# Side-chain substitutions in a minibinder for a Bacillota macro domain

The target is a macro domain-containing protein from Bacillota.

Target sequence: MIMFVKGDILEARVEAIVNPVNCEGYMGKGLALQVKQLYPKMFNDYSIACKEGRLKIGQVHYFQENEKIILNFPTKDKWRAKSKLSYITDGLPVLRDLLKKLNIKSIAIPPLGCGLGGLKWDEVKQVLLEHLKTVSDTLDIFIYEPI

Starting binder: PSLEELVDKLFNELPDAAIEKYNEMVEEGVPVKEVLKTSQEIWDDISELSDGVDELEEKGELSIETIDELLEKFPNRPRIQEFIEFILRKLREQ

In silico complex, binder last:
């Protein structure tokens, strides 16, 4: 099932939350800052992965902390750069495969790249639907809308 | 290295200052709401300065002089001015 929702993604009752990140190891603003505060061990692992060159555009980092799986999805290459729609389209097949591999049954997804990244929601929404509908029969997908 | 490369390298040092402040506040037991607010404000200041420098680069106008002139675009923004002065000091040491 795919459902579009409004609200605080951090209050979602799901197994996994997607967190938009850069590849340089910083969670300084917005959702990523709140996720860092709630999941400090996850942040440490993500930061090390970035410093070692193990997280790049088109890859997805994950870490389980406090019974929540945090899926760090790069929407920016460098922290001060903008997002590109190709970053989203490159990462979504990997995210989809990871959801199957980890047997995740519920996930919350923010409007990837639309806030600080500058992407248009209408375009990101279509890309999310296109890639996620193929797994929507086996898991619950809550896509959070920008305000 | 070009001026653009040196400036980009110096911008990558600004997140370290924000990270240090975040960690300091957490260790001192500052309330979570205040930690998040302060961290957001520092990152916003870094982002505003970054946008100003990017505009200069896009116009082909980036120089030590035009970076110094950015001080005039941020009156009453002491943290942004401190960041500009840090960058200028490092560039002049080259």
């Amino acid at each position: 099932m795919i459902m579009f929702v409004k609200g605080d993604i951090l209050e979602a009752r799901v197994e996994a939350i997607v967190n938009p990140v850069n590849c340089e190891g910083y969670m300084g603003k917005g959702l990523a800052l709140q996720v860092k505060q709630l999941y400090p061990k996850m942040f440490n692992d993500y930061s090390i992965a970035c410093k070692e060159g193990r997280l790049k555009i088109g890859q997805v980092h994950y870490f389980q902390e406090n019974e929540k799986i945090i899926l760090n999805f790069p929407t920016k290459d460098k922290w001060r750069a903008k997002s590109k729609l190709s970053y989203i389209t490159d990462g979504l097949p990997v995210l989809r495969d990871l959801l199957k591999k980890l047997n995740i049954k519920s996930i919350a997804i923010p409007p990837l790249g639309c806030g600080l990244g500058g992407l248009k929601w209408d375009e990101v929404k279509q890309v999310l639907l296109e890639h996620l509908k193929t797994v929507s029969d086996t898991l619950d997908i809550f896509i959070y809308e920008p305000i | 290295p070009s001026l653009e490369e040196l400036v980009d390298k110096l911008f990558n040092e600004l997140p370290d200052a924000a990270i240090e402040k975040y960690n300091e506040m957490v260790e001192e037991g500052v309330p979570v709401k205040e930690v998040l607010k302060t961290s957001q404000e520092i990152w916003d200041d870094i982002s505003e300065l970054s946008d100003g420098v990017d505009e200069l680069e896009e116009k082909g106008e980036l120089s030590i002089e035009t970076i110094d002139e950015l001080l005039e675009k941020f009156p009453n923004r002491p943290r942004i001015q401190e960041f500009i002065e840090f960058i200028l000091r490092k560039l002049r040491e080259q």

Every structure and change in binding described here is a computational prediction, not a laboratory observation.

## Round 1: W43L and S47Q

Both substitutions fall in the binder's second helix, where W43 rests against the target's Y26, G28, K29 and W79, and S47 hydrogen-bonds to K29. The pair is predicted to make the design bind far worse, so the start remains the parent, the design on which the next round builds.

The variant cannot be placed reliably on the target. Leucine may be too small to replace tryptophan's broad ring, though S47Q could share the blame.

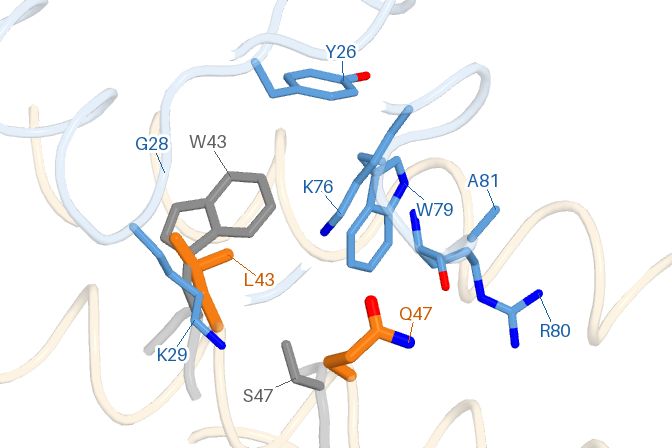
W43L and S47Q overlaid on the parent's pose near target Y26, K29 and W79, with old side chains gray, new ones orange and target residues blue. Only one of the repeated predictions is pictured each time, with dashes for its possible hydrogen bonds; a bond that most other predictions lack is treated as absent in the text.

## Round 2: I19Q

In the binder's first helix, I19 leans on the target's Y26. Against the parent, I19Q likely wins on predicted binding by a wide margin, and this variant becomes the parent.

Q19 hydrogen-bonds to target K36 and lies against F43. The binder also gains hydrogen bonds from D16 to target Y26 and from S39 to the backbone of target G28. Glutamine seems to suit a partly polar spot, and may let its neighbors settle more favorably.

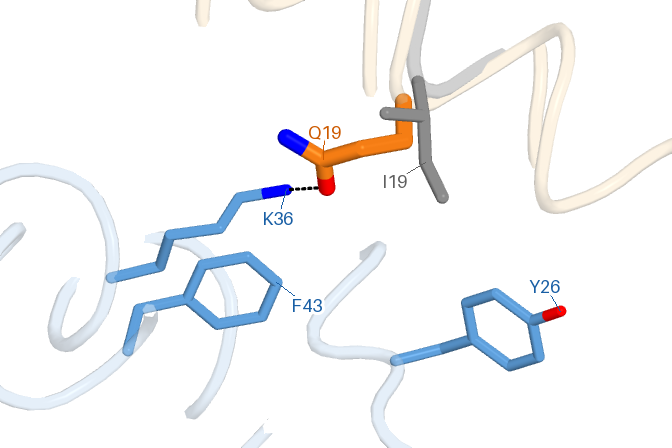
I19Q with the target's Y26, K36 and F43.

## Round 3: P15Y and S39E

P15, in the first helix, touches the target's Y26 and W79. S39, in the second, meets target L33 and bonds to the G28 backbone. What these substitutions produce is much weaker predicted binding, and both are dropped.

Y15 touches the same rings, while E39 turns to target K36 and Q37. The binder's Y22 and V32 lose their contacts, suggesting that one or both larger side chains push that end of the interface apart.

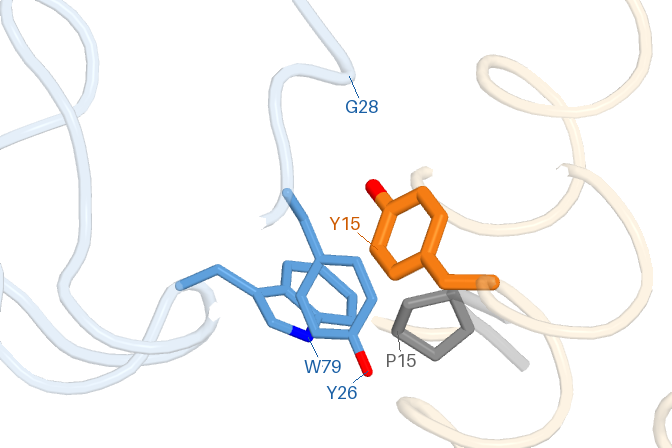
P15Y beside the target's Y26, G28 and W79.

## Round 4: Q19V and W43Q

This round replaces Q19, the partner of target K36 and F43, and W43, which spans target Y26, G28, K29 and W79. With both substitutions in place, modelled binding is far weaker than for the parent, which stays.

No dependable bound arrangement emerges. Removing W43 is the common thread with round 1, but valine also gives up the helpful glutamine.

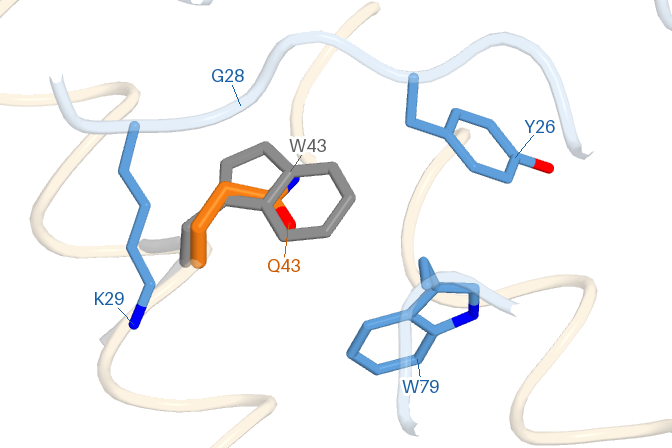
W43Q superimposed on the parent's pose, among target Y26, G28, K29 and W79.

## Round 5: S39F and D54W

On the second helix, S39 bonds to the target's G28 backbone and D54 forms a salt bridge with target R80. Two aromatic replacements make the design bind far worse in the prediction, and neither is kept.

F39 touches target G28 and L33 but has no hydroxyl to offer, and W54 only grazes R80. The binder's Q40 also loses its bond to the target's G30 backbone. Extra bulk apparently cannot repay the lost polar contacts.

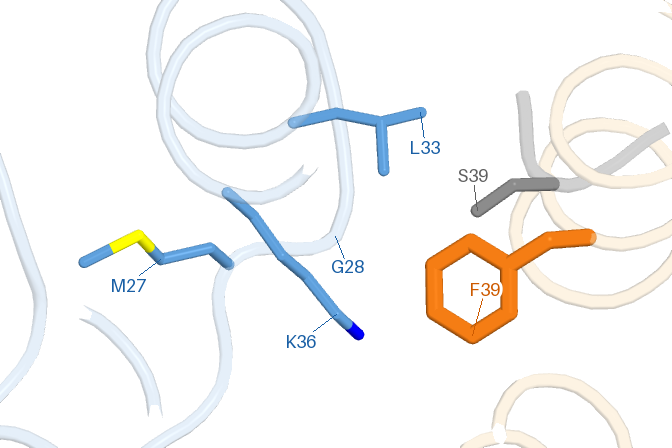
S39F near the target's M27, G28, L33 and K36.

## Round 6: Q40E

The binder's Q40 lies along target K29 and hydrogen-bonds to the G30 backbone. Q40E likely ties with the parent on computed binding and is set aside.

E40 keeps both contacts and adds target L33, while the binder's N12 and S47 lose hydrogen bonds. Glutamate has nearly glutamine's shape and can also accept a hydrogen bond, which may explain the tie.

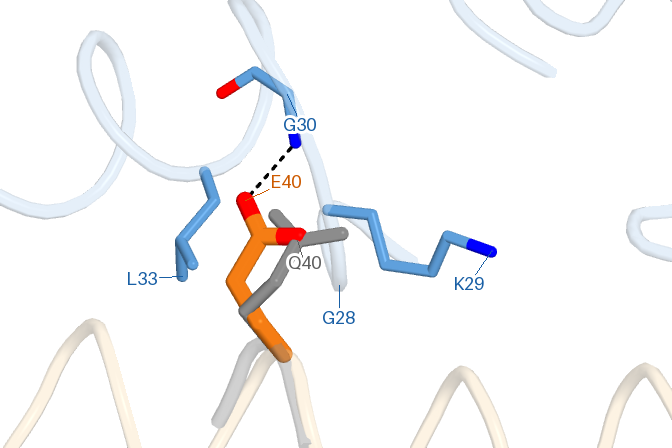
Q40E with the target's K29, G30 and L33.

## Round 7: L36I and Q40N

L36 sits against target L33 and Q37, one helical turn from where Q40 meets target K29 and G30. These conservative substitutions leave predicted binding essentially unaltered, and the parent stands.

Both new residues keep the old partners. The bond from binder Q19 to target K36 is among the contacts that disappear, hinting that it is not the whole reason for glutamine's benefit.

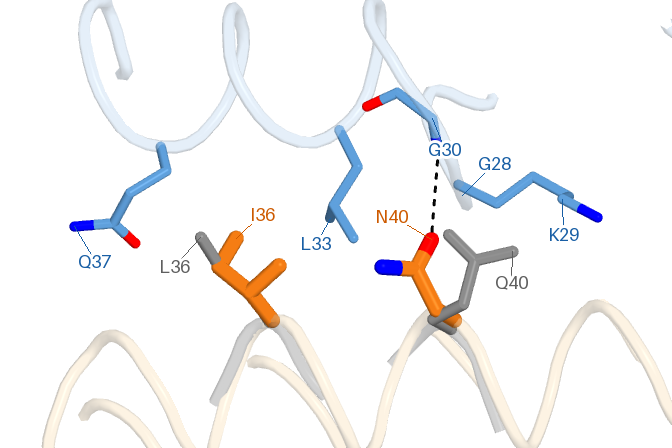
L36I and Q40N facing target K29, G30, L33 and Q37.

## Round 8: Y22D

Y22, on the first helix, lays its ring against the target's helical residues L33 and K36. With Y22D in place, binding is expected to be far weaker than for the parent, so tyrosine stays.

D22 gains a salt bridge to K36, but the ring's packing is gone, binder V32 leaves target Q37, and binder Q19 and S39 lose hydrogen bonds. Covering leucine and the lysine's hydrocarbon stem probably matters more here than pairing charges.

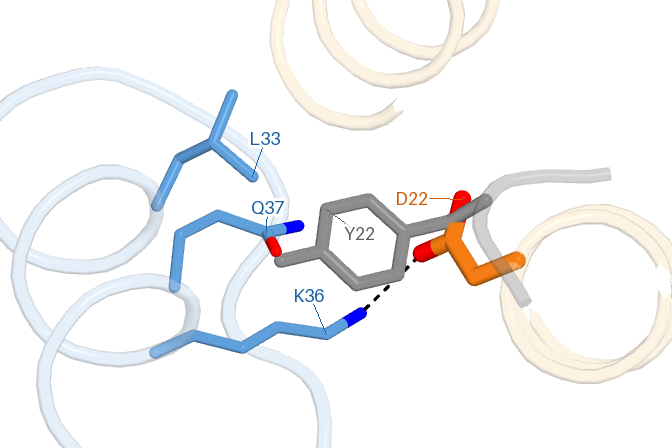
Y22D opposite the target's L33, K36 and Q37.

## Round 9: S47E and T66S

S47 hydrogen-bonds to target K29, while T66, in the binder's third helix, has no lasting contact with the target. The variant is predicted to bind about as well as the parent and is not carried forward.

E47 forms a salt bridge with K29, and S66 remains uninvolved. An exposed charge pair competes with water, so it may be worth little more than the bond it replaces.

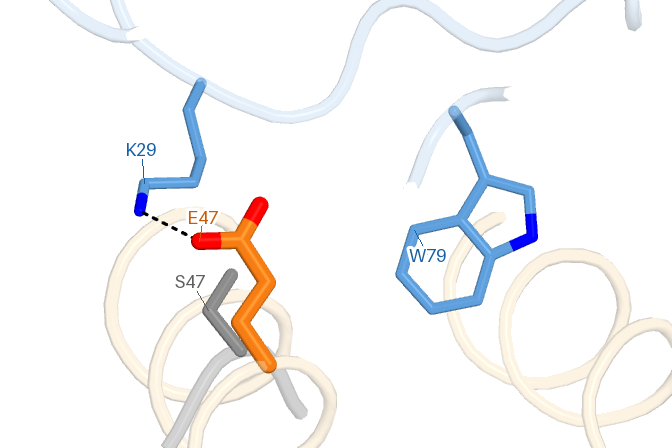
S47E with the target's K29 and W79.

## Round 10: Y22E and D54Q

The binder's Y22 covers target L33 and K36, and its D54 pairs with target R80. Against the parent, this variant likely loses heavily on predicted binding, and it is discarded.

E22 bridges to K36, with the same neighboring losses as in round 8. Q54 reaches the R80 backbone but carries no charge. Losing the ring could be enough to explain the result, although D54Q may contribute.

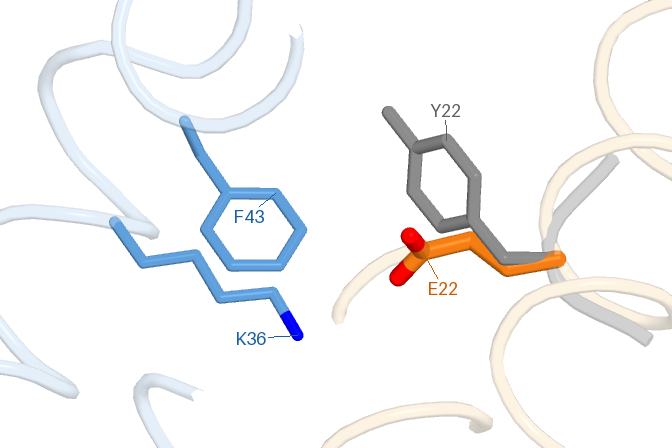
Y22E near target K36 and F43, with the parent laid onto the variant's pose.

## Round 11: L36I and W43Q

L36 contacts the target's L33 and Q37, and W43 nestles among the target loops carrying Y26 and W79. Changing both produces far weaker computed binding, leaving the parent in place.

The variant has no trustworthy docked position. Since L36I is tolerated in round 7, the missing tryptophan is the likelier cause.

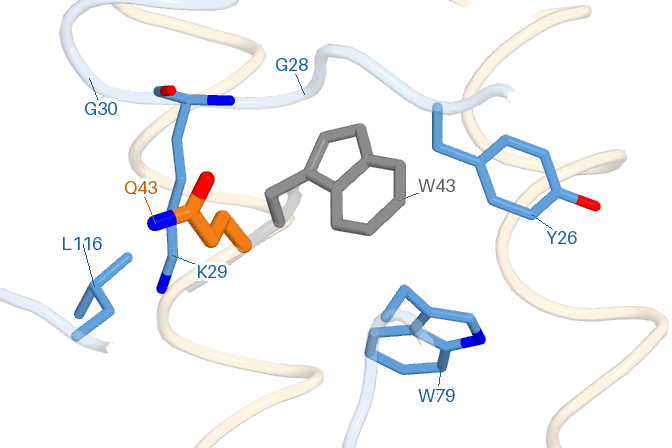
W43Q mapped onto the parent's pose, near target Y26, K29, W79 and L116.

## Round 12: S39Y and D54Y

Tyrosines replace S39, which contacts target G28 and L33, and D54, the partner of target R80. With both present, predicted binding falls far below the parent's, and neither is retained.

Y39 keeps L33 and hydrogen-bonds to target K36, while Y54 merely brushes target R80 and K82. Binder E57 picks up a salt bridge to R80, apparently too little to offset the lost D54 pairing and bonds to the target's G28 and G30.

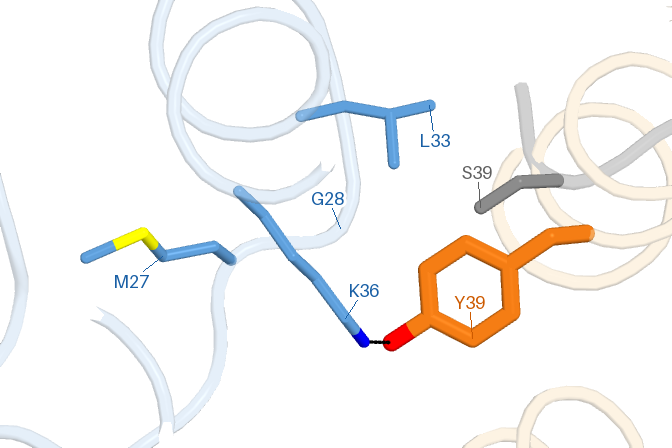
S39Y among the target's M27, G28, L33 and K36.

## Round 13: N12H and S39Y

S39Y again replaces the serine beside target G28, now with a change at first-helix N12, which hydrogen-bonds to target W79. The pair makes no appreciable difference to modelled binding, so the parent continues.

H12 bonds to target E24 and, through a backbone contact, Y26, while Y39 again reaches target K36. The contrast with round 12 points to D54Y as the costly substitution there, unless H12 is masking a penalty from Y39.

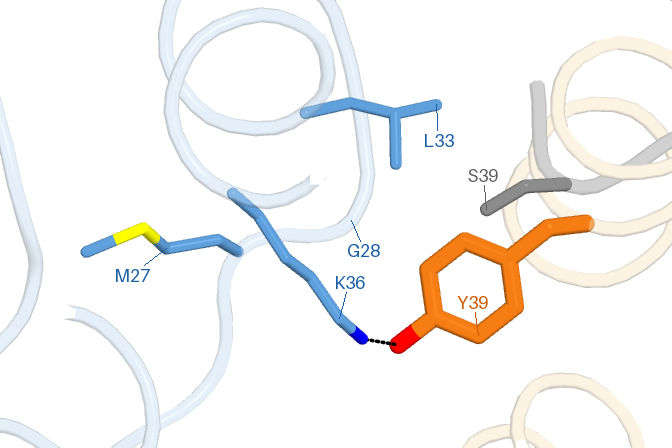
S39Y alongside target M27, G28, L33 and K36.

## Round 14: I46L and S47Y

These second-helix neighbors touch different target loops: I46 meets W79, and S47 bonds to K29. The variant likely beats the parent on predicted binding, and both substitutions are carried forward.

L46 stays against W79. Y47 lies against target K29, W79 and L116 and hydrogen-bonds to K76 and the W79 backbone. Tyrosine plausibly fills space that serine leaves open while anchoring its hydroxyl, though neither substitution is tested alone.

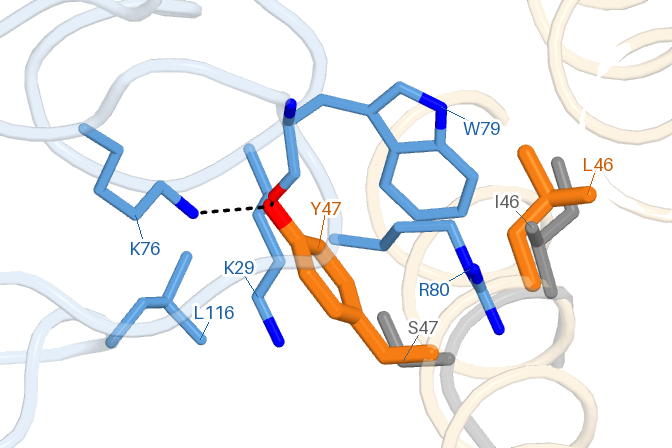
I46L and S47Y with target K29, K76, W79 and L116.

## Round 15: S39D and Q40E

The binder's S39 and Q40 hold the target's backbone at G28 and G30. Making both acidic produces much weaker predicted binding, and the round 14 parent stays.

The complex is too uncertain to read contacts from. Q40E alone is neutral in round 6, so suspicion falls on D39 or on the adjacent charges together. Burying a carboxylate against this loop may be costly.

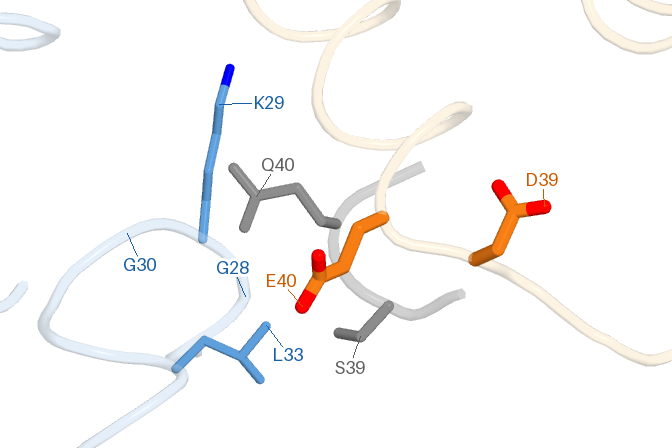
S39D and Q40E by the target's G28, K29, G30 and L33.

## Round 16: P15M and Q40E

P15 touches the target's Y26 and W79, and Q40 contacts target K29 and G30. With both substitutions in place, predicted binding is stronger than for the parent, and both are kept.

M15 meets the same rings, E40 adds target L33, and binder W43 now reaches target M27. Given Q40E's tie on an earlier parent, methionine is the likelier contributor. Its flexible chain may fit those rings better than proline or the bulky tyrosine of round 3.

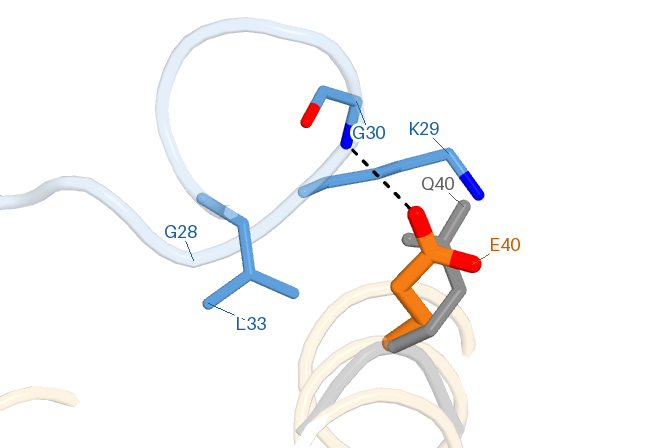
Q40E next to target G28, K29, G30 and L33.

## The design with P15M, I19Q, Q40E, I46L and S47Y

The round 16 variant is the best overall, with predicted binding far better than the start's and a confidently modelled interface.

Final binder: PSLEELVDKLFNELMDAAQEKYNEMVEEGVPVKEVLKTSEEIWDDLYELSDGVDELEEKGELSIETIDELLEKFPNRPRIQEFIEFILRKLREQ

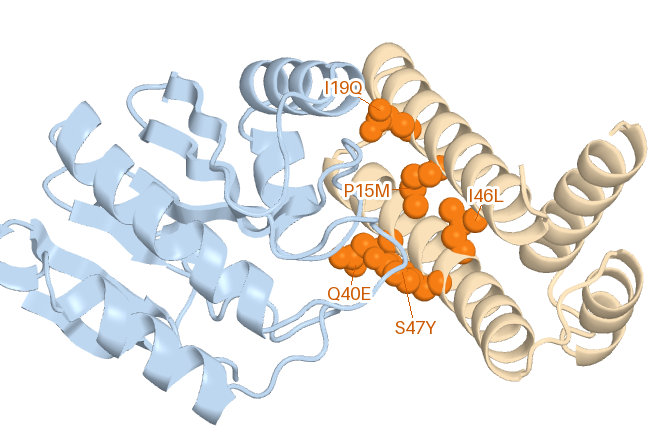
The whole final complex, with the target pale blue, the binder pale orange and side chains that differ from the start as orange spheres.

## What this target wants from a binder

The predictions favor a nonpolar center against the target's Y26 and W79, built from binder W43 with F11, M15, L46 and Y47, whose hydroxyl adds hydrogen bonding. At the target's L33, K36 and Q37, they favor an aromatic ring at binder position 22 and aliphatic side chains at 32 and 36. Nearby, position 19 does much better with glutamine than isoleucine.

Polar contacts surround that center. Serine at binder position 39 and a hydrogen-bond acceptor at 40 hold the backbone of the target's glycine-rich loop. The binder's acidic D8, D44 and D54 meet the target's basic K78, K29 and R80.

The predictions argue against replacing W43 or trading Y22 for an acid, even one that forms a salt bridge. They also disfavor removing D54's charge or putting an acid at 39, although the evidence at binder positions 39, 43 and 54 comes only from paired substitutions.